Mutating an antibody Fv against a Hymenobacter BLUF domain

The binder covers a face of a BLUF domain-containing protein from Hymenobacter that is built mainly of strands, bordered by loops and part of a helix. Hydrophobic, polar and charged side chains all contribute to this surface. The structures and binding outcomes described here are computed, not measured.

Target: MPLHHLSYQSTALLSVSDTVMQDLLAKSRTYNTAHEVSGMLLYRDGQFVQVLEGEESVVRALYEKIRRDPRHTDVVKLADEPLTQRKFGAWAMAYRP

Starting design: VH: QVQLVQSGAEVKKPGSSVKVSCKASGGSVSDFPLSWVRQAPGQGLEWMGWIMPIIGKENYAQKFQGRVIITADESSNTAYMELNSLKSEDTAVYYCAKEKIKPGKNKNGPSIGILGIWGQGTMVTVSS VL: DIVLTQTPLSLPVSLGDQASISCRSSQSYVDEDGVDMLHWYLQKPGQSPKLLIYKVSNRASGVPDRFSGSGSGTDFTLKISRVEAEDLGVYFCSQIDYQLSLTFGAGTKLELK

In silico complex, binder last:
Amino acid sequence: MPLHHLSYQSTALLSVSDTVMQDLLAKSRTYNTAHEVSGMLLYRDGQFVQVLEGEESVVRALYEKIRRDPRHTDVVKLADEPLTQRKFGAWAMAYRP
Amino acid sequence: QVQLVQSGAEVKKPGSSVKVSCKASGGSVSDFPLSWVRQAPGQGLEWMGWIMPIIGKENYAQKFQGRVIITADESSNTAYMELNSLKSEDTAVYYCAKEKIKPGKNKNGPSIGILGIWGQGTMVTVSS
Amino acid sequence: DIVLTQTPLSLPVSLGDQASISCRSSQSYVDEDGVDMLHWYLQKPGQSPKLLIYKVSNRASGVPDRFSGSGSGTDFTLKISRVEAEDLGVYFCSQIDYQLSLTFGAGTKLELK
């Protein structure tokens, strides 16, 4: 099964509190574990950067759901291409504040 | 608060290579795109490429594809631009520039392509 | 590839004049949210470029309100309501394309008559 990665950058519409971030991460990790998705989420200075790794159709479907999330705007896709090896394979969603 | 400090001026002969460094402070070289832009004397700005180490991606202007290599070293918080097979028309000031990031709740959008932080520039002179 | 055409290439002014600089893109380009990705920079003599306006009309931090940007699609304008000496230099427009490659216009030199 070919591996795929998708990365994007976006602007948070509102400041994300620690409590909200922890809830988001918990839900993302549950979903990602169930769908064999690994990745990384950075939230810094009002900006999100995220990497999603997994099966192509799963990753692209997840991206479309994330892109429509009302907590951010101005989504720019940075990568959407085949991947030979997971970079964040130990994490359902690694977090970098 | 992010600052970019570049290596010093260089004089090179045609056919050689140059590697310019760009050290970041007050922020990470890895987390958001960092671009290289050059300016020949009396000329405009010319984008060469960007790197975003956290996602493992580089993007090069077609004009420089195959001649430029942009890298980053997270441990030293430094980006590099190497330009090979130098010609006299490569004489220019080379800038590193980083995407501007707005703090807090701001609907100004992502910073890719918005070069808000610039290094001081590095003059590279290519002459025989 | 996007080509950005700036007019004029040289703009002589007296202090206190209005100034208007045009940037025309070879293609209409917006991000996934429909926002035009057109930016303006000022390079004063002997200095690095500085971000002036981003996404058409948003002034960067510290930029006076005498600077305004407008436009959409392929046609964009930077206006200075009253030119001051500190405004002299070269103005560049810039745009990013769908392949995330940046392009700059050739520049407009704002200079005293």
């Amino acid at each position: 099964m070919p591996l795929h990665h998708l990365s994007y950058q976006s602007t948070a519409l509102l400041s994300v509190s620690d409590t909200v971030m922890q809830d988001l991460l918990a839900k993302s990790r549950t979903y990602n574990t169930a769908h064999e998705v690994s990745g990384m989420l950075l939230y810094r200075d009002g900006q999100f950067v995220q990497v999603l790794e997994g099966e192509e159709s799963v990753v692209r479907a997840l991206y479309e759901k994330i892109r429509r999330d009302p907590r951010h705007t101005d989504v720019v896709k940075l990568a959407d291409e085949p991947l030979t090896q997971r970079k964040f394979g130990a994490w359902a969603m690694a977090y970098r504040p | 608060q992010v600052q970019l400090v570049q290596s010093g001026a260089e004089v090179k002969k045609p056919g050689s290579s140059v590697k310019v460094s760009c050290k970041a402070s007050g922020g990470s070289v890895s987390d958001f795109p960092l671009s290289w832009v050059r300016q020949a004397p009396g000329q405009g700005l010319e984008w060469m490429g960007w790197i975003m180490p956290i996602i493992g991606k580089e993007n090069y202007a077609q004009k420089f594809q195959g001649r430029v290599i942009i890298t980053a070293d997270e441990s030293s918080n430094t980006a590099y631009m190497e330009l090979n097979s130098l010609k006299s028309e490569d004489t220019a000031v080379y800038y590193c520039a980083k995407e501007k990031i707005k703090p807090g709740k701001n609907k100004n959008g992502p910073s890719i392509g918005i070069l808000g932080i610039w290094g001081q520039g590095t003059m590279v002179t290519v002459s025989s | 590839d996007i080509v950005l055409t700036q007019t004029p290439l040289s703009l002589p002014v007296s202090l206190g004049d209005q100034a208007s600089i045009s940037c025309r893109s070879s293609q209409s380009y917006v991000d996934e949210d429909g926002v035009d990705m057109l930016h303006w920079y000022l390079q004063k003599p002997g200095q690095s470029p500085k971000l002036l306006i981003y996404k058409v009309s948003n002034r960067a931090s510290g930029v006076p309100d005498r600077f305004s940007g407008s436009g959409s699609g392929t046609d964009f304008t930077l206006k200075i309501s009253r030119v001051e000496a500190e405004d002299l230099g070269v103005y560049f427009c810039s745009q990013i394309d769908y392949q995330l490659s940046l392009t700059f216009g050739a520049g407009t030199k704002l200079e005293l008559k």

Numbering is sequential along each chain, not by an antibody scheme. Binder residues are labeled heavy or light, and unlabeled residues belong to the target. Each step mutates the template, the best design so far, and is compared with it.

The first step combines heavy G109→S in CDR-H3 with light E32→P in CDR-L1. The glycine backbone hydrogen-bonds to target D74, and the glutamate to Y63. The pair is predicted to weaken binding and is dropped. No reliable pose emerges, so the cause is uncertain, though proline cannot reproduce the glutamate's side-chain hydrogen bond.

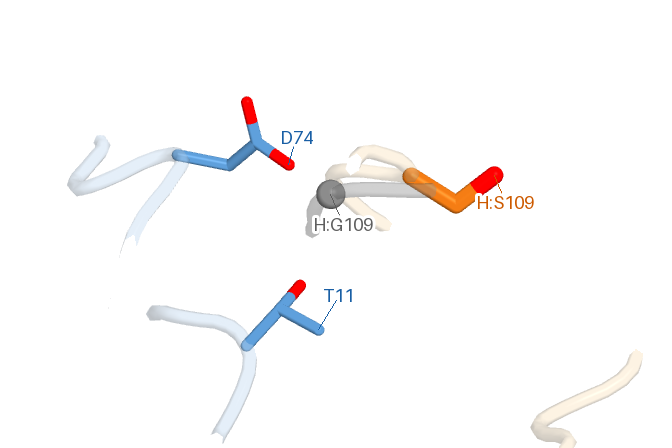
Heavy G109→S near target T11 and D74, with the old side chain gray, the new one orange and target residues blue. Throughout, dashed lines are the polar contacts of just the one model drawn; the text follows the consensus of the predictions, so the two can differ.

Next come heavy F32→G and P33→N in CDR-H1. The phenylalanine lies against Q9, L42, Q47 and V49, while the proline only grazes Q9. The calculation strongly disfavors this variant and cannot place it with confidence. Losing a ring that covers so much of the strand surface is the likeliest reason, although the proline goes with it.

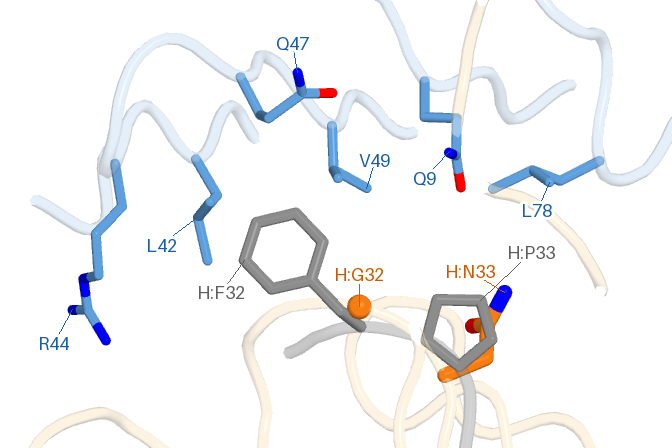
Heavy F32→G and P33→N with target Q9, L42, R44, Q47, V49 and L78.

Heavy G109→S, at the backbone contact with D74, is now paired with light L100→F in CDR-L3, where leucine rests on L78. The predicted effect is strongly negative, again without a dependable pose. Both mutations add bulk at the interface, and either could be responsible.

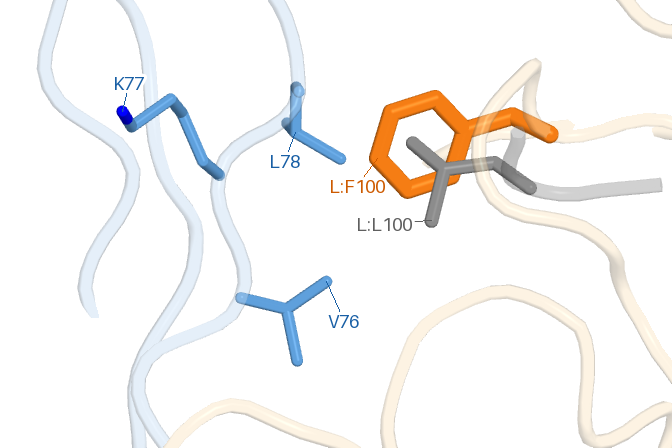
Light L100→F beside target V76, K77 and L78.

The following step makes heavy D31→N and I101→L. The aspartate touches L42 and forms a salt bridge with R44, and the isoleucine in CDR-H3 meets D45. This design is predicted to bind better and becomes the template. The asparagine keeps L42 but loses the salt bridge, while the leucine reaches Q47 as well as D45. Heavy K57 trades its packing on L78 for a hydrogen bond to that residue's backbone. The leucine's wider reach may outweigh the lost charge pair, but neither mutation is tested alone.

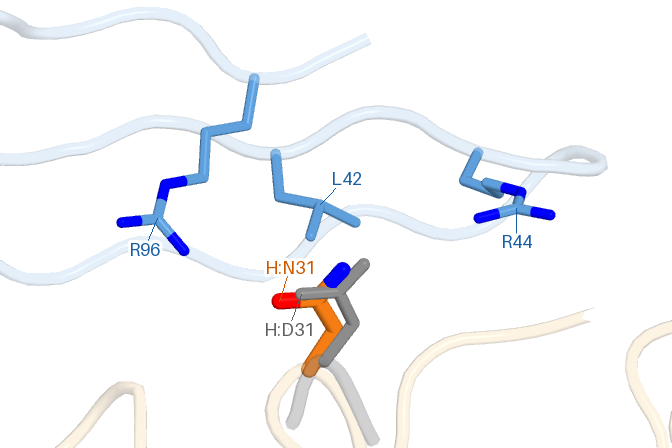
Heavy D31→N near target L42, R44 and R96.

Heavy I54→L, heavy P103→S and light E32→R are then tried together. The isoleucine in CDR-H2 contacts M40 and R96, and its backbone bonds to K87. The proline has no stable contact, and the glutamate now sits against V75 and forms a salt bridge with R67. The combination is expected to reduce affinity sharply, and its pose is unresolved. Placing an arginine next to R67 is one plausible cost.

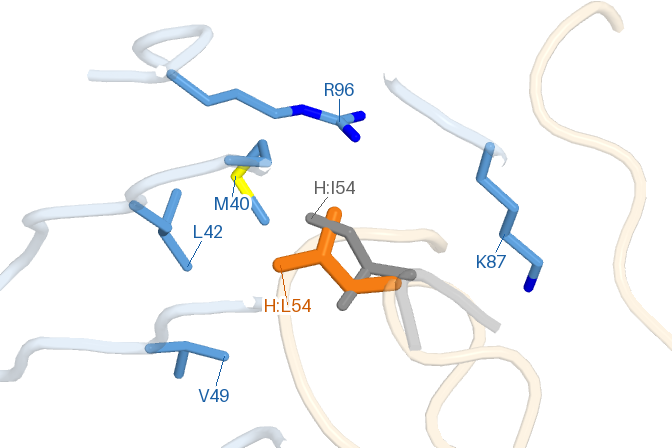
Heavy I54→L with target M40, L42, V49, K87 and R96.

In CDR-H2, heavy M52→F replaces a methionine lying on V49 and L78, and heavy G56→P replaces a glycine that just brushes K87. The calculation disfavors the pair. The phenylalanine keeps the methionine's partners, the proline presses on K87, and framework residue heavy E74 gains a salt bridge with R96. However, heavy P53 loses its backbone bond to K87, heavy I55 leaves V51, and heavy F32 leaves Q9. Proline's restricted backbone may distort the loop.

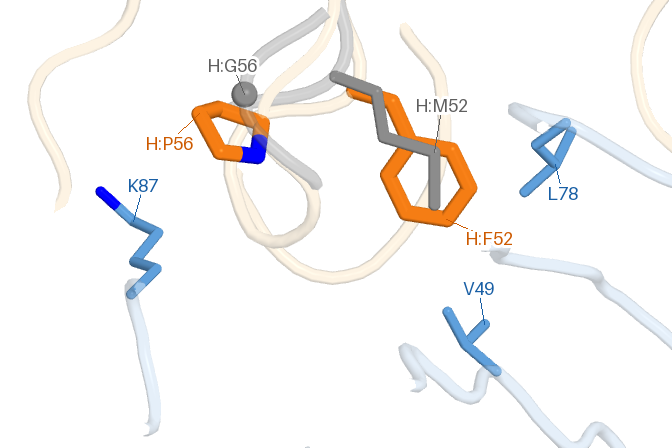
Heavy M52→F and G56→P near target V49, L78 and K87.

Another step joins heavy I55→V, heavy P110→I and light D33→L. The isoleucine packs against S7, V51 and L78, the proline skims Q9, T11 and Q47, and the aspartate hydrogen-bonds to T73 and the D74 backbone. Binding is predicted to be much weaker, with no trustworthy pose. A shorter hydrophobic side chain and the loss of a hydrogen-bonding one could both contribute.

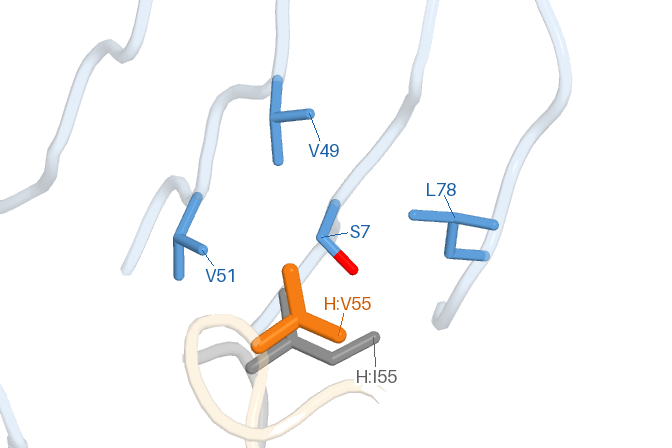
Heavy I55→V with target S7, V49, V51 and L78.

Heavy N31→E is next combined with heavy M52→F. The asparagine touches L42, and the methionine covers V49 and L78. These mutations are expected to enhance affinity, and both enter the template. The glutamate keeps L42 and forms salt bridges with R44 and R96, whereas the original aspartate bridged only to R44. Its extra length probably lets it reach both arginines. The phenylalanine holds V49 and L78, and heavy K57 loses its bond to the L78 backbone. This result points toward the proline as the earlier liability, without showing that phenylalanine itself helps.

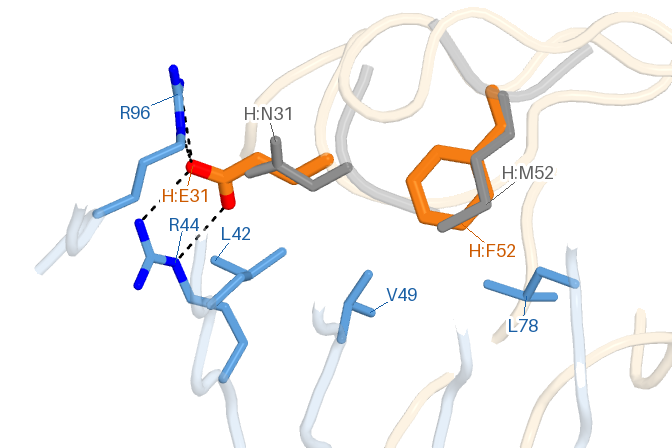
Heavy N31→E and M52→F with target L42, R44, V49, L78 and R96.

In CDR-L1, light D31→E alters an acid close to the like charge of D74, and light E32→T removes the glutamate that contacts V75 and pairs with R67. Predicted binding is essentially unchanged, so the template stays. Neither new residue holds a steady contact, and light D33 loses its bond to T73 while moving away from D74. Relief of repulsion may offset the lost contacts, or this edge may contribute little.

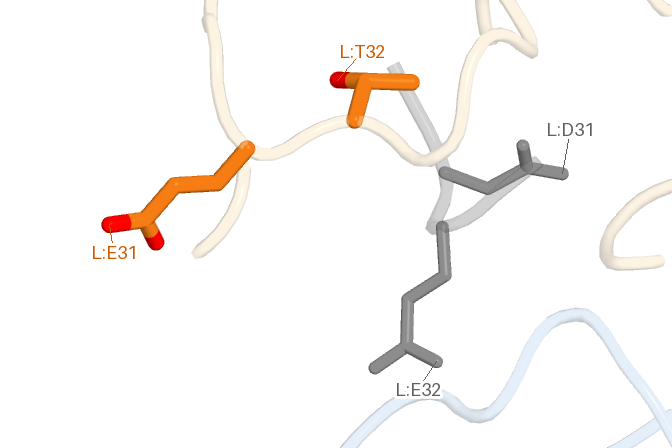
Light E32→T and D31→E, with the old binder laid onto the new pose and no target residue near enough to draw.

The next mutations are heavy S30→V, heavy P110→G and light D36→E. The serine lightly touches R96, the proline at this point rests on D74 and V76, and the aspartate has no lasting contact. The predicted effect is positive, and all three are carried forward. The valine and glutamate engage the target no more than their predecessors, and the glycine only skims Q9, T11 and Q47.

The gains lie elsewhere: heavy I112 settles on L78, and light E32 bonds to Y63 and, backbone to backbone, to V75. Meanwhile, heavy I55 leaves S7, and heavy G109 and S111 lose hydrogen bonds to T11 and Q9, respectively. Glycine may let CDR-H3 reseat, but the credit belongs to the set.

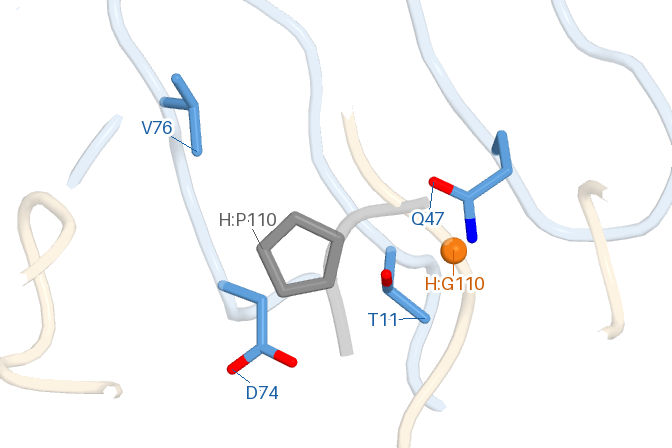
Heavy P110→G near target T11, Q47, D74 and V76.

Heavy P103→G and S111→G change a proline with no stable contact and a serine that grazes Q9 and V76. The design is predicted to bind worse. The first glycine stays off the target and the second brushes Q9 and Q47, while heavy I55 gains S7 and heavy I112 gains V76. These contacts do not explain the decline; the loop may become too flexible.

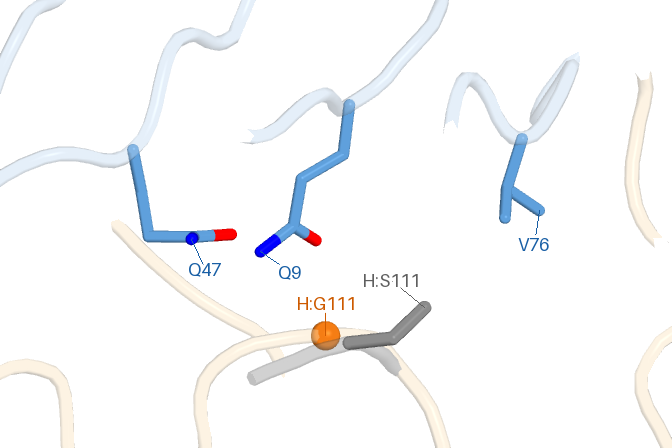
Heavy S111→G with target Q9, Q47 and V76.

Heavy G110→E, heavy I112→A and light E32→F follow. The glycine lies near Q9, T11 and Q47, the isoleucine on L78, and the glutamate against Y63, R67 and V75. The set is heavily disfavored by the calculation, which finds no convincing pose. Crowding at heavy 110, reduced cover of L78 and loss of the Y63 hydrogen bond are all possible causes.

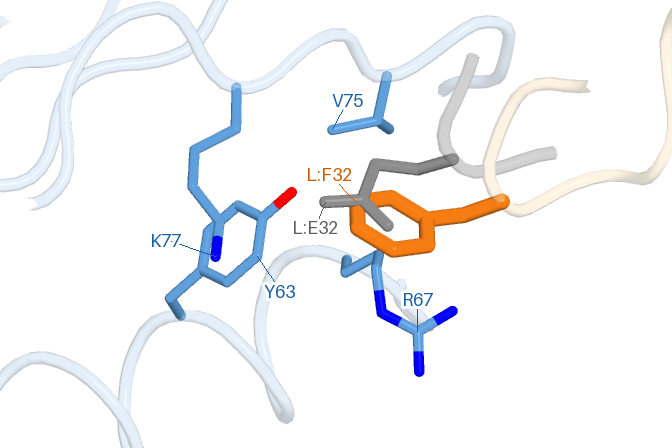
Light E32→F beside target Y63, R67, V75 and K77.

A conservative step makes heavy L34→V, I54→L and I112→V. The leucine has no steady target contact, the first isoleucine meets M40, R96 and K87, and the second meets L78. It is expected to reduce affinity. Heavy V34 remains uninvolved, heavy L54 retains its partners and adds L42, and heavy V112 moves from L78 to V76. Heavy L101 leaves R44 and light E32 loses its backbone bond to V75, although heavy G109 gains one to D74. Small shape changes seem to shift the fit across the interface.

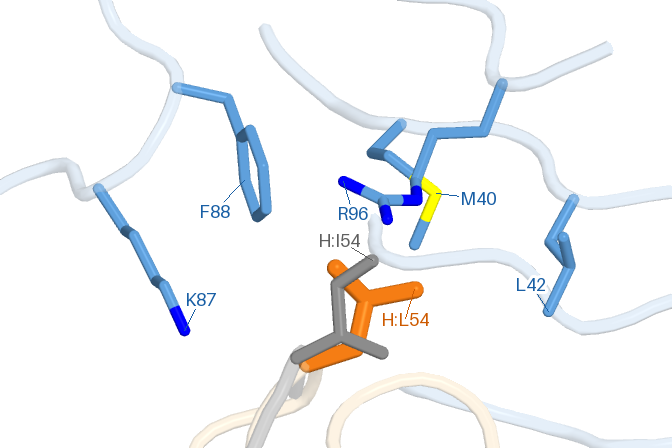
Heavy I54→L with target M40, L42, K87, F88 and R96.

In CDR-H3, heavy E99→N replaces a hydrogen-bond partner of Q9, and heavy G113→L enlarges a residue with no consistent contact. The pair is predicted to weaken binding greatly. The shorter asparagine hardly reaches Q9, and the leucine finds no partner. Heavy P103 gains D45 and G46, but heavy F32 comes away from Q9, L42 and R44. Disturbing that ring is a likely cost, whichever mutation causes it.

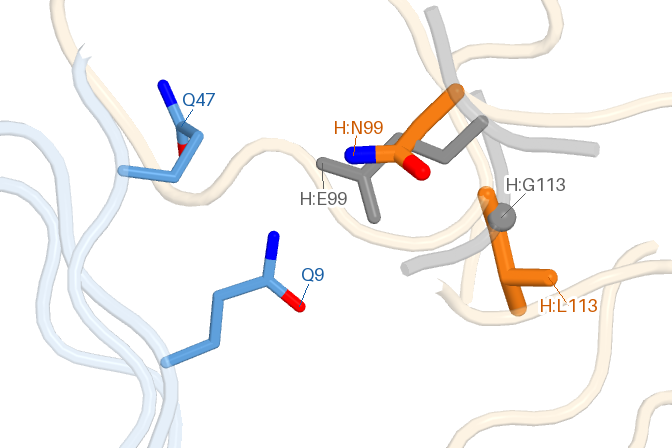
Heavy E99→N and G113→L near target Q9 and Q47.

Heavy S111→G, at the slight contact with Q9 and V76, is now combined with light L100→F, at the contact with L78. This variant is predicted to bind far worse. The glycine grazes Q9, the phenylalanine covers both V76 and L78, and light D33 exchanges its bond to the V75 backbone for one to T73. The contacts offer no clear explanation, but both designs with this phenylalanine fare very poorly, suggesting an awkward fit.

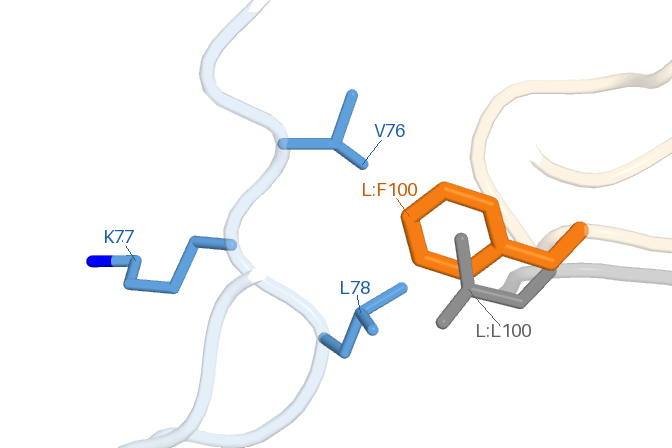
Light L100→F with target V76, K77 and L78.

The same heavy S111→G then accompanies heavy I112→V, which shortens the side chain resting on L78. The predicted effect is negative, even though the valine touches Q9, V76 and L78 and the glycine skims Q9 and Q47. Here more partners do not mean a better prediction. The serine and isoleucine may help maintain the loop's shape.

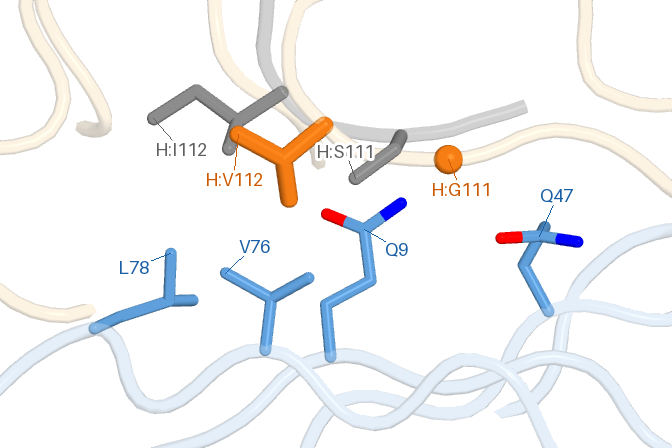
Heavy I112→V and S111→G with target Q9, Q47, V76 and L78.

Heavy K57→R and light E32→D both preserve charge. The lysine touches A79 and pairs with E81, and the glutamate contacts Y63, R67 and V75. The calculation shows no clear preference, and the template is retained. The arginine keeps A79 and E81 and adds a bond to the L78 backbone. The aspartate loses Y63 but keeps V75 and forms a salt bridge with R67. Both sites appear to accept alternative polar arrangements.

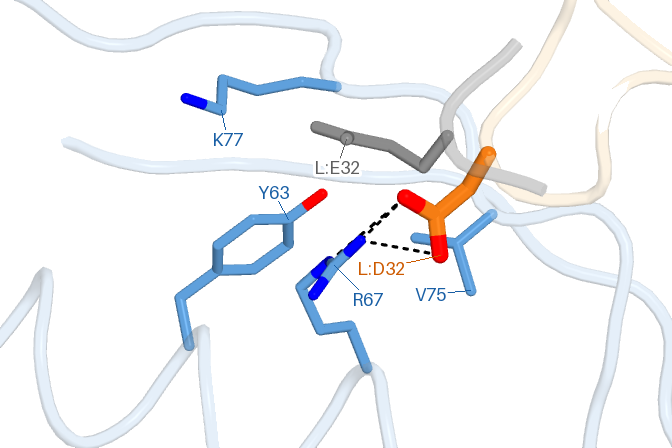
Light E32→D beside target Y63, R67, V75 and K77.

Heavy G56→R, heavy G110→S and light L100→N alter a glycine close to K87, a glycine close to Q9, T11 and Q47, and the leucine on L78. Together they are expected to reduce affinity substantially. The arginine brings positive charge against K87, the serine brushes T11 and Q47, and the asparagine gives up L78 for a bond to the K77 backbone. Heavy F32 again loses Q9, L42 and R44. Repulsion and poorer hydrophobic packing probably both count.

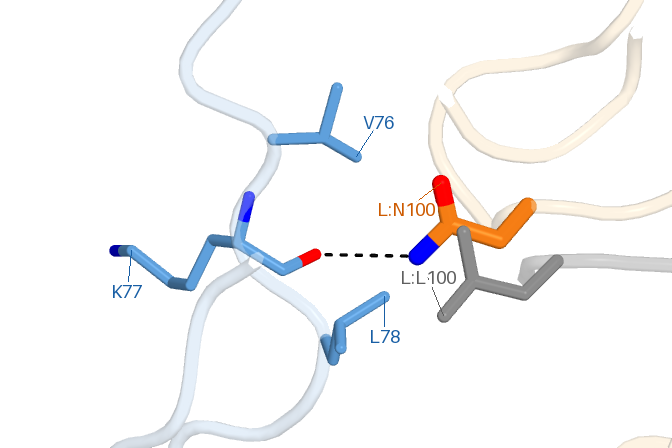
Light L100→N near target V76, K77 and L78.

The best design is the template carrying heavy S30→V, D31→E, M52→F, I101→L and P110→G, plus light D36→E. It is predicted to bind far better than the starting design, and its interface is modelled with confidence.

Final design: VH: QVQLVQSGAEVKKPGSSVKVSCKASGGSVVEFPLSWVRQAPGQGLEWMGWIFPIIGKENYAQKFQGRVIITADESSNTAYMELNSLKSEDTAVYYCAKEKLKPGKNKNGGSIGILGIWGQGTMVTVSS VL: DIVLTQTPLSLPVSLGDQASISCRSSQSYVDEDGVEMLHWYLQKPGQSPKLLIYKVSNRASGVPDRFSGSGSGTDFTLKISRVEAEDLGVYFCSQIDYQLSLTFGAGTKLELK

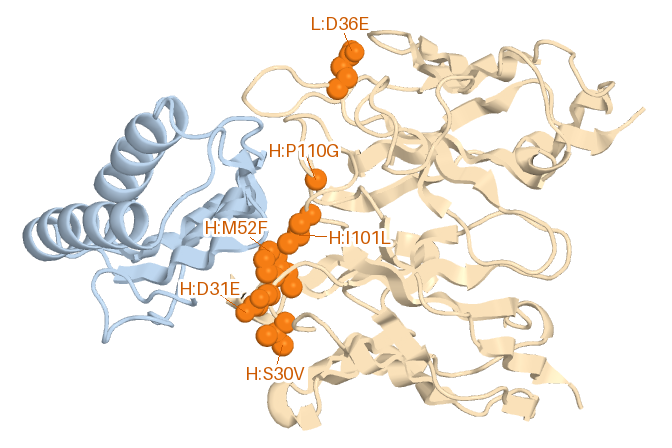
The final complex, with the target pale blue, the binder pale orange and side chains that differ from the start as orange spheres.

For this target, the predictions favor hydrophobic cover of the strands. Heavy F32 supplies an aromatic ring over Q9, L42, R44, Q47 and V49. Heavy F52, I55 and I112 and light L100 surround L78, while heavy I54 covers M40 and heavy L101 reaches R44, D45 and Q47. Around them, the favored design places heavy E31 between R44 and R96, heavy E99 at Q9, a base at heavy 57 facing E81, and light K55 against D74. The backbones of heavy P53 and I54 bond to K87. Light 32 is more forgiving, with glutamate, aspartate and threonine all appearing in designs that hold their ground.

The predictions argue against removing or displacing the heavy F32 ring, shortening heavy I55 or I112, swapping light L100 for an aromatic or polar residue, and placing positive charge beside R67 or K87. They also favor keeping glycine at heavy 56, 109, 110 and 113, and serine at heavy 111. Because every step changes several residues, these preferences are inferences from combinations.